# An antibody Fv against a Nif11 domain-containing protein

The target was a Nif11 domain-containing protein from Acaryochloris.

Target sequence: MSSSSLLLSRKDALHILSEERGRSPAHPLDPSLISKWCADLGFASGLQEFDEAQMAQLRAMNQHYFQGGSRIELLEKMRNPKWYQSPN

Starting Fv, with each chain numbered sequentially: VH: EVQLVESGGGLVQPGGSLRLSCAASGFIFRLADMSWVRQAPGKGPEWVANINFFGGKTHYVDSVKGRFTISRDNAKNSLYLQMNSLRAEDTAVYYCARLIGYFTAFYYWGQGTLVTVSS VL: DIQMTQSPSSLSASVGDRVTVTCRASEFIDNNLNWYQQKPGKAPKVLIYAANKLKSGVPSRFSGSGSGTDFTLTISSLQPEDFATYYCQQDYNNRLTFGQGTKLEIK

Structure prediction before any mutation:
């Protein structure tokens, strides 16, 4: 079975990121957070869909903040172009 | 309510094959990373395989590589484990599990299906 | 692979006791540590994720602490339903590994 387009909507991305933060469906992450994170990641303004590499970066950013990391620490981490890749 | 229901376990001889199935409901399956975890009698759990929702990437514990294949059918909300060249040490209860987290926590587990590999 | 070593392997305790269980990773795993409870004949259930985050619906007497390589699960006042086996599990990388378990028994 092929994946649907290999792109995720903002809605699907928010759903995944919220669940990974332990948020209930009643208290998801603020949708504007996606836009702020896209800006920090250097994604195109107004991006509405995410490919696998973009989603991996959003998920890694989400995990960084979930573990109590600061934005300054994240931006420093991001100097490595492979900062978001899992060890495998 | 999240439900994961495994089936396909049974008694099989060494060298044989089995195919396990897991029917999922209560969540958006196409957006979920899924896993098989096994537990031999009297032992702790052992992660067996996972399959990511995005891109369908798979990873296996070394002891099953080349013998087991994890797969999914998003249209049927189903997860599968094809097990070939079975060995006595593969005897375990096999759990279907949903992963949550960047690397993962096993948040939801099925009831398990018993696989016994014995002469 | 990252080995997860739990201690003790078994523990006897009475209702009302404060209980601690430890888990050590063979290498640095940051906060990427989850705790599970398993009762006989049942699947494991996650109690704690990200080292110290309590899953919704888990009683507040359960808590987790630690980072890096050394982690602790604490039950502040043991209840009869807490007698079970407890497992830690790392999710630092994609080769997920569990500890061998700590069996908590009634004294």
């Amino acid at each position: 079975m092929s994946s649907s387009s290999l792109l995720l909507s903002r809605k699907d991305a928010l759903h995944i990121l919220s669940e990974e933060r332990g948020r209930s469906p009643a208290h998801p992450l603020d949708p504007s957070l996606i836009s702020k994170w896209c800006a920090d990641l250097g994604f195109a303004s107004g991006l509405q869909e995410f490919d696998e590499a973009q989603m991996a970066q959003l998920r890694a950013m989400n995990q960084h903040y979930f573990q109590g990391g600061s934005r300054i620490e994240l931006l420093e981490k991001m100097r490595n172009p492979k900062w978001y890749q899992s060890p495998n | 309510e999240v439900q994961l229901v495994e089936s396909g376990g049974g008694l099989v001889q060494p060298g044989g094959s089995l195919r396990l199935s897991c029917a999922a409901s209560g969540f958006i399956f196409r957006l979920a990373d899924m896993s098989w975890v096994r537990q031999a009698p009297g032992k702790g759990p052992e992660w067996v395989a996972n399959i990511n929702f995005f891109g369908g990437k798979t990873h296996y514990v070394d002891s099953v590589k080349g013998r087991f294949t994890i797969s999914r059918d998003n249209a049927k909300n189903s997860l599968y484990l094809q097990m070939n060249s079975l060995r006595a040490e593969d005897t375990a209860v096999y759990y279907c599990a949903r992963l949550i987290g960047y690397f993962t926590a096993f948040y939801y587990w099925g009831q398990g299906t018993l696989v016994t590999v014995s002469s | 692979d990252i080995q997860m070593t739990q201690s003790p392997s078994s523990l006897s305790a009475s209702v009302g006791d404060r209980v601690t269980v430890t888990c050590r990773a063979s290498e640095f795993i940051d906060n990427n540590l989850n705790w599970y409870q398993q009762k006989p004949g049942k699947a494991p259930k996650v109690l704690i994720y990200a080292a110290n985050k309590l899953k919704s619906g888990v009683p507040s007497r359960f808590s987790g602490s630690g980072s890096g390589t050394d982690f602790t699960l604490t039950i502040s006042s043991l209840q009869p339903e807490d007698f079970a086996t407890y497992y830690c599990q790392q999710d630092y990388n994609n080769r997920l590994t569990f500890g061998q378990g700590t069996k908590l028994e009634i004294k």

All structures and changes in binding described here were predicted by computer, and none was measured.

## The heavy-chain loops

Step 1 tested VH L31K+G101K. L31, in CDR-H1, rested against target D12 and I16, while G101, in CDR-H3, grazed target E20 and R59. The pair was predicted to impair binding severely, and no reliable pose emerged. Lysine may have suited neither the greasy surface of I16 nor the space beside the positively charged R59.

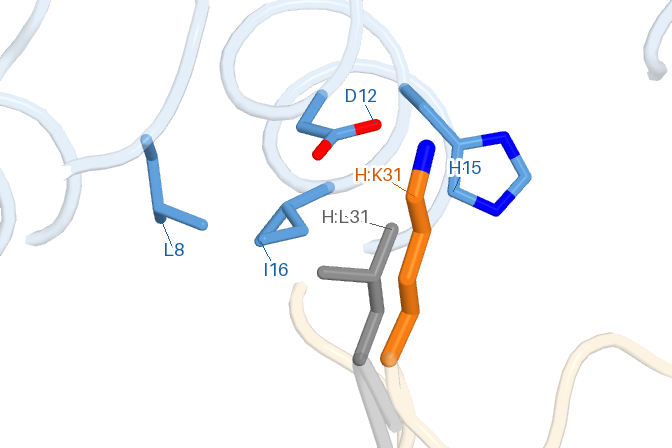
VH L31K, overlaid on the parent's pose near target D12, H15 and I16, with the old side chain gray, the new one orange and target residues blue. Throughout, dashed lines are the polar contacts of just the one model drawn; the description keeps to bonds found in a majority of the models.

Step 2 combined VH F54G+F103I. F54, in CDR-H2, lay against target L6, L8, D51, E52 and M55, and F103, in CDR-H3, against target Q63, S86 and P87. Computed binding was essentially unchanged, and the parent was kept. G54 only brushed L6 and E52, and I103 retained S86. VH F53 traded target I16 for L6, and hydrogen bonds appeared from VH N52 to target E52 and from VL K53 to the target F66 backbone, perhaps offsetting the lost rings.

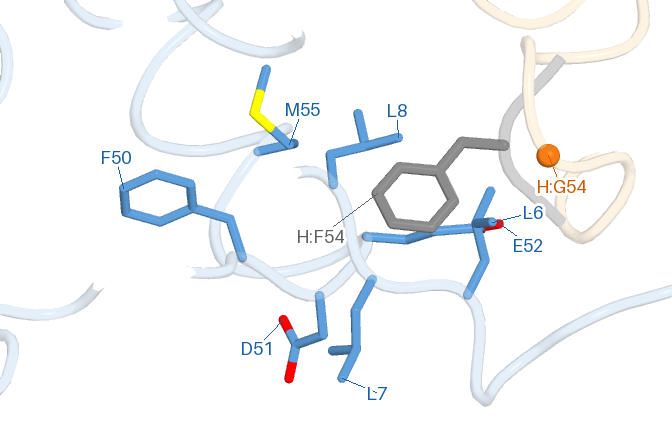
VH F54G with target L6, L8, D51, E52 and M55.

In step 3, VH K57Y replaced a CDR-H2 lysine that formed a salt bridge with target E52. The variant came out behind in the prediction and could not be placed with confidence. Tyrosine cannot form that bridge, although its bulk may have mattered as much as the missing charge.

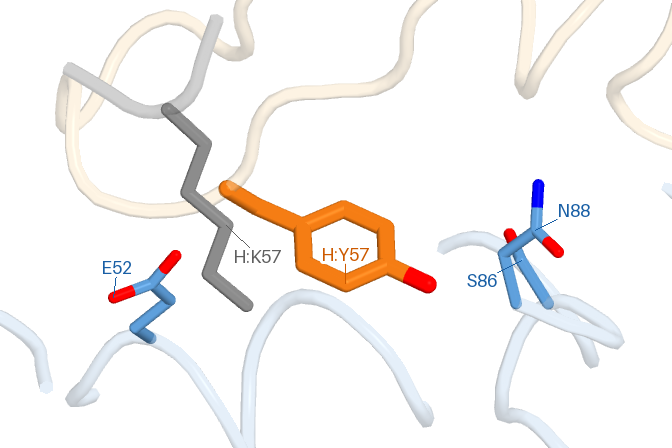
VH K57Y near target E52, S86 and N88.

Step 4, VH L31I, changed only the leucine lying against target D12 and I16. The predicted effect was neutral, so the parent stayed. Isoleucine made the same contacts, suggesting that this site accepted either shape of a medium-sized aliphatic side chain.

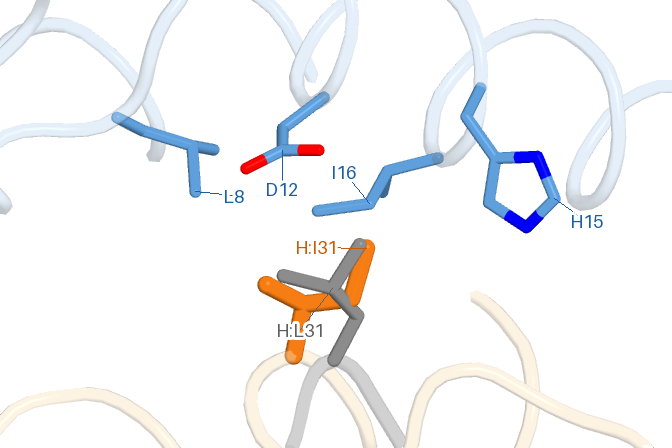
VH L31I beside target D12 and I16.

Step 5 introduced VH F54R+Y102E+F103I. F54 covered the patch around target L6, L8 and M55, and F103 met target Q63, S86 and P87. Y102, in CDR-H3, lay along target R59, A60 and Q63 and hydrogen-bonded to the target Y84 backbone. This was expected to be a much weaker binder, with no dependable pose. Since a mutation pair including F103I had been tolerated, the charges replacing the other two rings were the likelier cause.

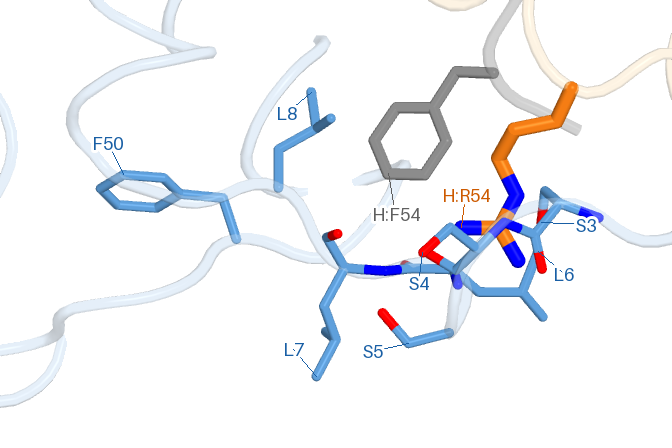
VH F54R, overlaid on the parent's pose near target L6, L7, L8 and F50.

Step 6 tested VH L31G+D33E+G55W. L31 contacted target D12 and I16, D33 in CDR-H1 formed a salt bridge with target R59, and G55 in CDR-H2 had no stable partner. Computed binding dropped sharply, and the binding mode was unresolved. Lost packing, a lengthened acid or the bulky tryptophan could each have contributed.

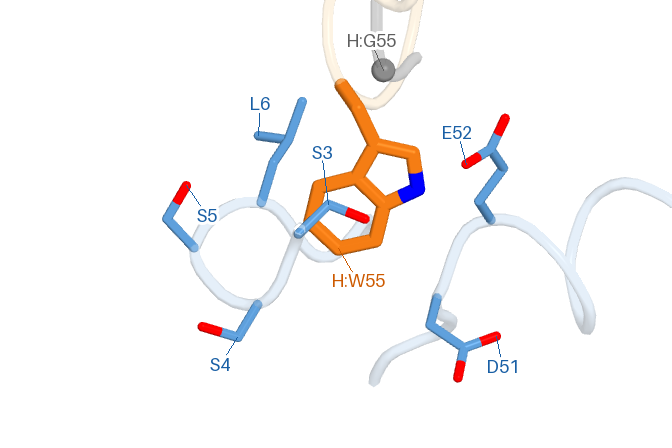
VH G55W near target S3, L6, D51 and E52.

## The light-chain loops and the edges of the heavy-chain site

Step 7 paired VH R30A with VL N32Q. R30, in CDR-H1, formed a salt bridge with target D12, whereas N32, in CDR-L1, only skimmed target Q67. The predicted effect was strongly negative, and no trustworthy pose was found. Removing the salt bridge seemed a more likely cause than lengthening a peripheral amide, but the two were not separated.

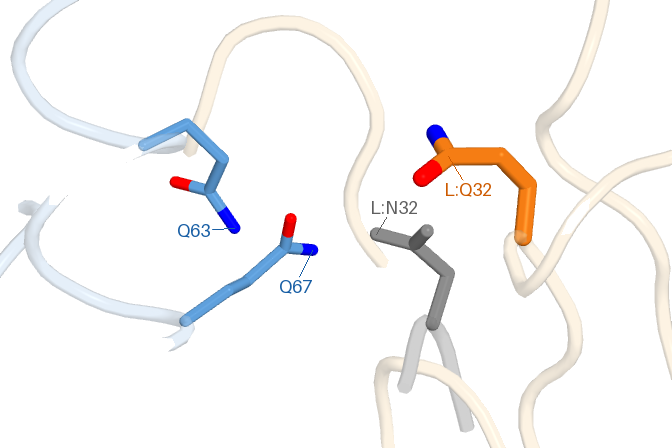
VL N32Q near target Q63 and Q67.

Step 8 made the single mutation VL Y92R in CDR-L3, where tyrosine had only marginal contact with target P87. It was predicted to improve binding, and the variant became the parent. R92 packed against P87, probably because its long, flexible side chain could reach the target's C-terminal loop more easily than a rigid ring.

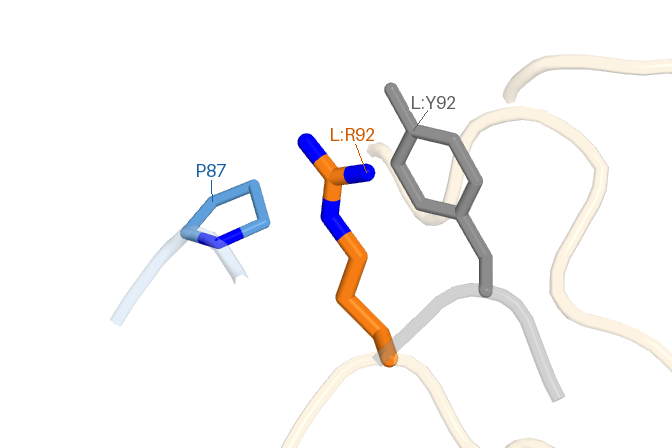
VL Y92R beside target P87.

Step 9 combined VH G55S+K57R+F103Y. In the new parent, G55 grazed target S3 and L6, K57 had no persistent contact, and F103 rested on target Q63. The variant came out ahead in the prediction, and all three mutations were carried forward. R57 formed a salt bridge with target E52, packed against target N88 and hydrogen-bonded to its backbone. S55 lightly touched E52, and Y103 target Q85. VH Y102 moved its hydrogen bond from the target Y84 backbone to that of Q85, and VH D33 lost its bridge to target R59. Arginine's reach to both E52 and N88 was a plausible source of the gain, though it was not tested alone.

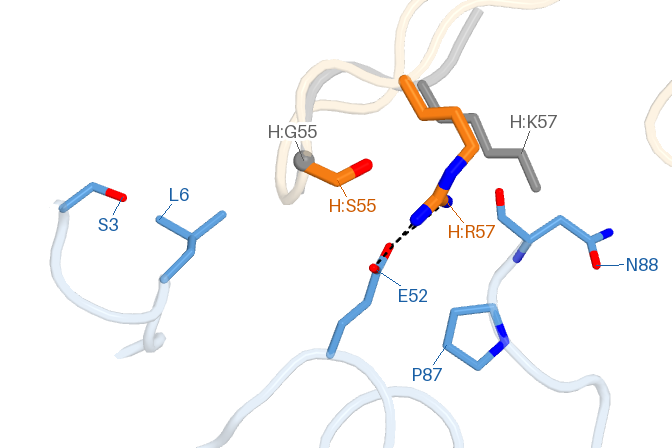
VH G55S+K57R with target S3, L6, E52 and N88.

Step 10 joined VH I28V+R30L with VL N31R. In CDR-H1, I28 packed against target H15 and R30 paired with target D12; N31, in CDR-L1, lay at the fringe of target Q67. A large loss of binding was predicted, and the parent was retained. V28 scarcely reached H15, L30 had no lasting partner, and R31 still only brushed Q67. VH L31 also lost target H15 and I16, suggesting that CDR-H1 had loosened from this helix.

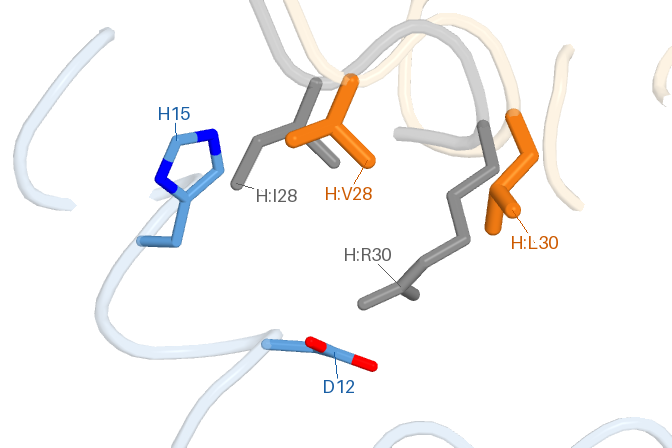
VH I28V+R30L near target D12 and H15.

Step 11 tested VL N31Y+D91G. N31 made slight contact with target Q67, and D91, in CDR-L3, had no stable contact. Computed binding went up, and this variant became the parent. Y31 packed against Q67, while G91 remained out of contact. New hydrogen bonds linked the VL A50 backbone to Q67, VH Y102 to target Q85 and VH Y103 to target Q63, although VH L31 lost target I16. The ring may have given Q67 a broader surface to rest on, and the glycine may have let the loops settle, but their shares were unknown.

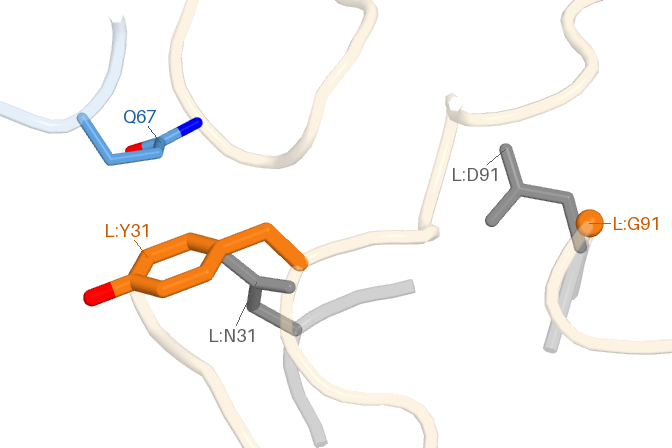
VL N31Y+D91G with target Q67.

## CDR-H2 and target E52 and N88

Step 12 introduced VH N52W+R57D. N52 grazed target E52, and R57 linked E52 with target N88. The variant was expected to bind about as well as the parent and was not adopted. W52 made no stable contact, and D57 only brushed N88. VH Y103 shifted from target Q63 to E20, and VL N32 gained a hydrogen bond to Q63. These shifts did not clearly explain why the charge reversal was tolerated, but the E52 salt bridge appeared dispensable in this setting.

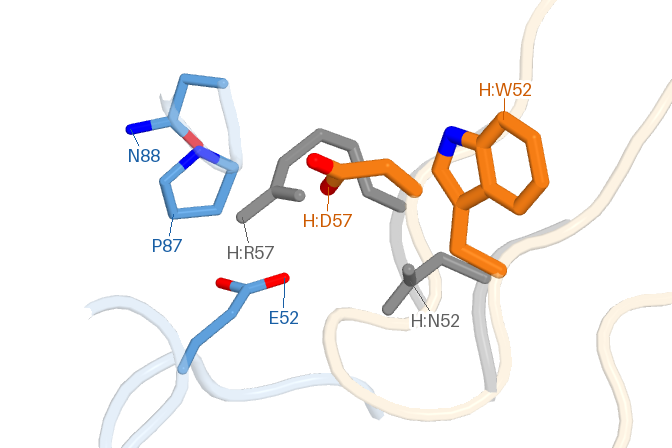
VH N52W+R57D near target E52, P87 and N88.

Step 13 tested VH F53G+R57L. F53 lay against target L8 and I16, and R57 again engaged target E52 and N88. The pair came out far behind in the prediction. G53 had no lasting contact, and L57 just reached target M1 and N88. VH F54 also lost target M55, and VH I100 lost target E19. Because R57 had been replaced without predicted cost in step 12, removing the F53 ring from its hydrophobic patch was the more likely cause.

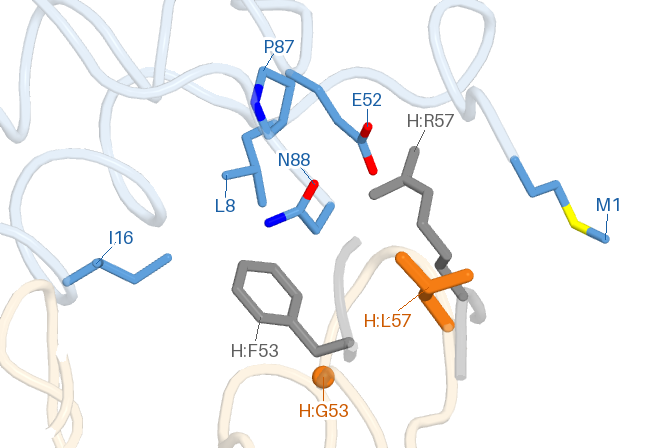
VH F53G+R57L with target L8, I16, E52 and N88.

## CDR-H3, CDR-H1 and the target helices

Step 14 paired VH Y102E with VL K53N. Y102 lay against target R59, A60, Q63 and Q85, with a hydrogen bond to Q85. K53, in CDR-L2, packed against target F66 and hydrogen-bonded to its backbone. The predicted effect was large and negative. E102 gained a salt bridge with R59 but lost A60 and Q85, while N53 kept the F66 packing without the hydrogen bond. VH Y103 and VL N52 also lost hydrogen bonds to target Q63 and Q67, respectively. A new charge pair apparently could not make up for these losses.

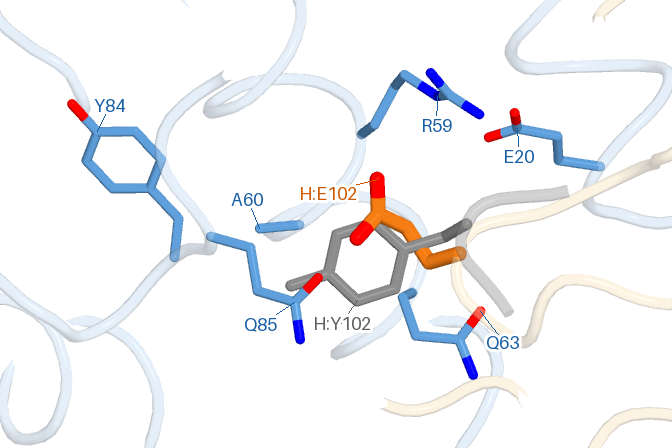
VH Y102E with target R59, A60, Q63 and Q85.

Step 15 examined VH L31G alone, at a leucine that now contacted target D12 and H15. Computed binding fell steeply. Glycine made no stable contact, VH I28 lost H15, VH F53 lost target I16, and VH Y102 lost its hydrogen bond to target Q85. Together with the neutral isoleucine result, this suggested that aliphatic bulk here helped to seat the neighboring residues.

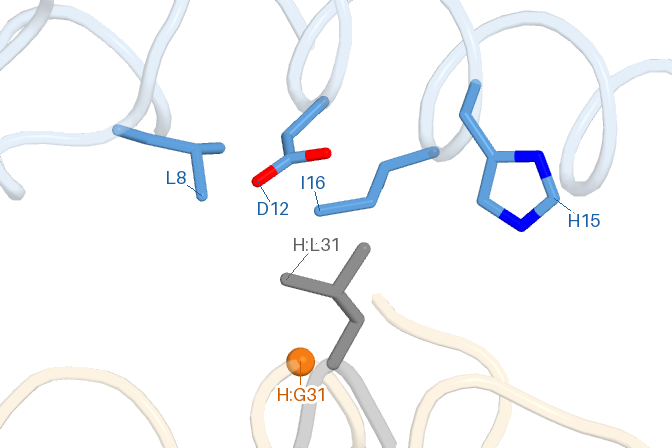
VH L31G near target D12, H15 and I16.

Step 16 combined VH G101A+Y102V with VL N94H. G101 skimmed target E20 and R59, Y102 spanned target R59, A60, Q63 and Q85, and N94, in CDR-L3, lightly touched target N88. The variant was expected to be a weaker binder than the parent. A101 and H94 kept the same faint contacts, while V102 packed only against E20 and Q63. Valine probably lacked both the reach and the hydroxyl needed to engage Q85.

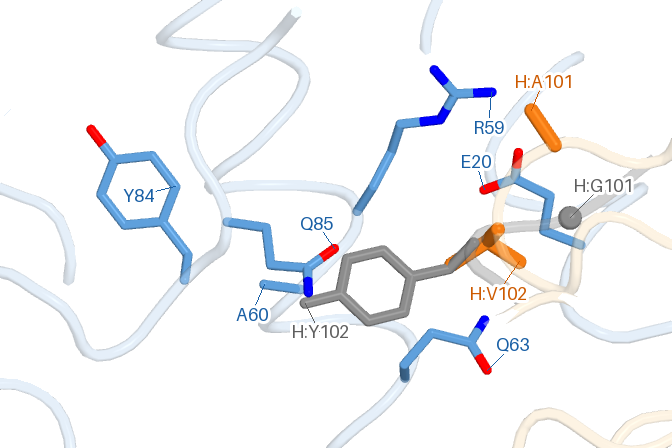
VH G101A+Y102V with target E20, R59, Q63 and Q85.

Step 17 tested VH R30N+G101P with VL N94Y. R30 formed the salt bridge to target D12, G101 grazed target E20 and R59, and N94 grazed target N88. The mutations were predicted to impair binding greatly. N30 had no steady partner, and Y94 still only brushed N88. P101 packed against E20 and R59, but VH Y102 lost target Q85 and VH L31 lost target H15. The missing salt bridge, a proline-constrained CDR-H3 or both may have been responsible.

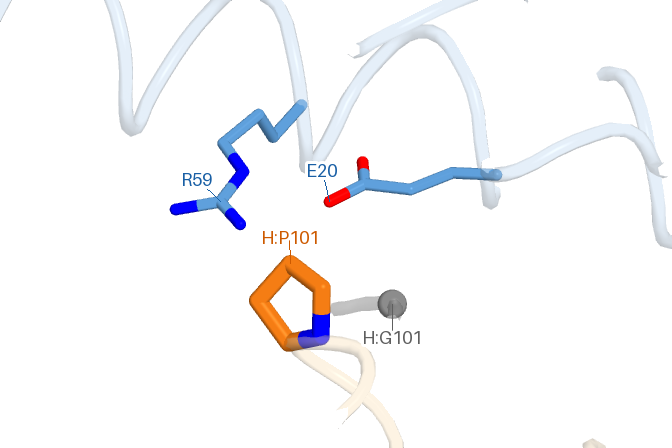
VH G101P beside target E20 and R59.

## The resulting interface

The best design was the step 11 variant, carrying VH G55S+K57R+F103Y and VL N31Y+D91G+Y92R. It was predicted to bind far better than the starting Fv, with a confidently modelled interface.

Its sequence: VH: EVQLVESGGGLVQPGGSLRLSCAASGFIFRLADMSWVRQAPGKGPEWVANINFFSGRTHYVDSVKGRFTISRDNAKNSLYLQMNSLRAEDTAVYYCARLIGYYTAFYYWGQGTLVTVSS VL: DIQMTQSPSSLSASVGDRVTVTCRASEFIDYNLNWYQQKPGKAPKVLIYAANKLKSGVPSRFSGSGSGTDFTLTISSLQPEDFATYYCQQGRNNRLTFGQGTKLEIK

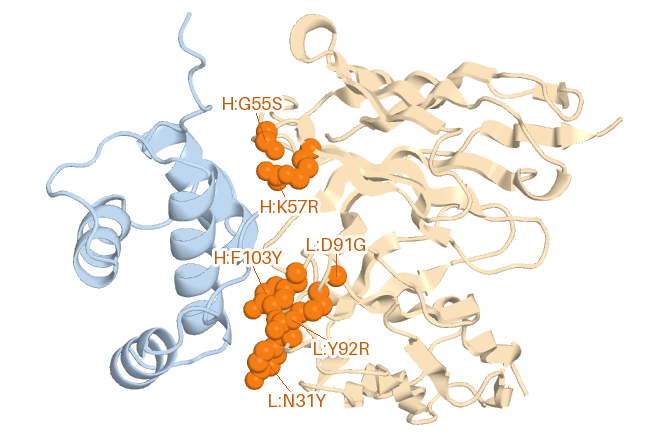
The whole final complex, with the target pale blue, the binder pale orange and side chains that differ from the start as orange spheres.

Along the target helix bearing D12, H15 and I16, the predictions favored arginine at VH 30, a medium-sized aliphatic residue at VH 31 and a ring at VH 53. VH R98 paired with target E19 but was never varied. Across target R59 to Q63 and Q85, they favored glycine at VH 101 followed by tyrosine, which offered both packing and a hydrogen bond. Apart from VH 31, these preferences rested on combined mutations.

At the edges, the predictions favored VL R92, which lay against target Q85 in the best design and was the only isolated gain. VL Y31 at target Q67, VH Y103 at target Q63 and VH R57 at target E52 and N88 each arrived in a favorable combination, while VL Y49 and K53 covered target F66. VH F54 and R57 made broad contacts, yet each could be replaced in one combination without predicted loss.

The predictions argued most clearly against glycine at VH 31. Every variant that replaced VH R30, F53, G101 or Y102 also came out behind, as did those that put a charge in place of VH L31 or F54.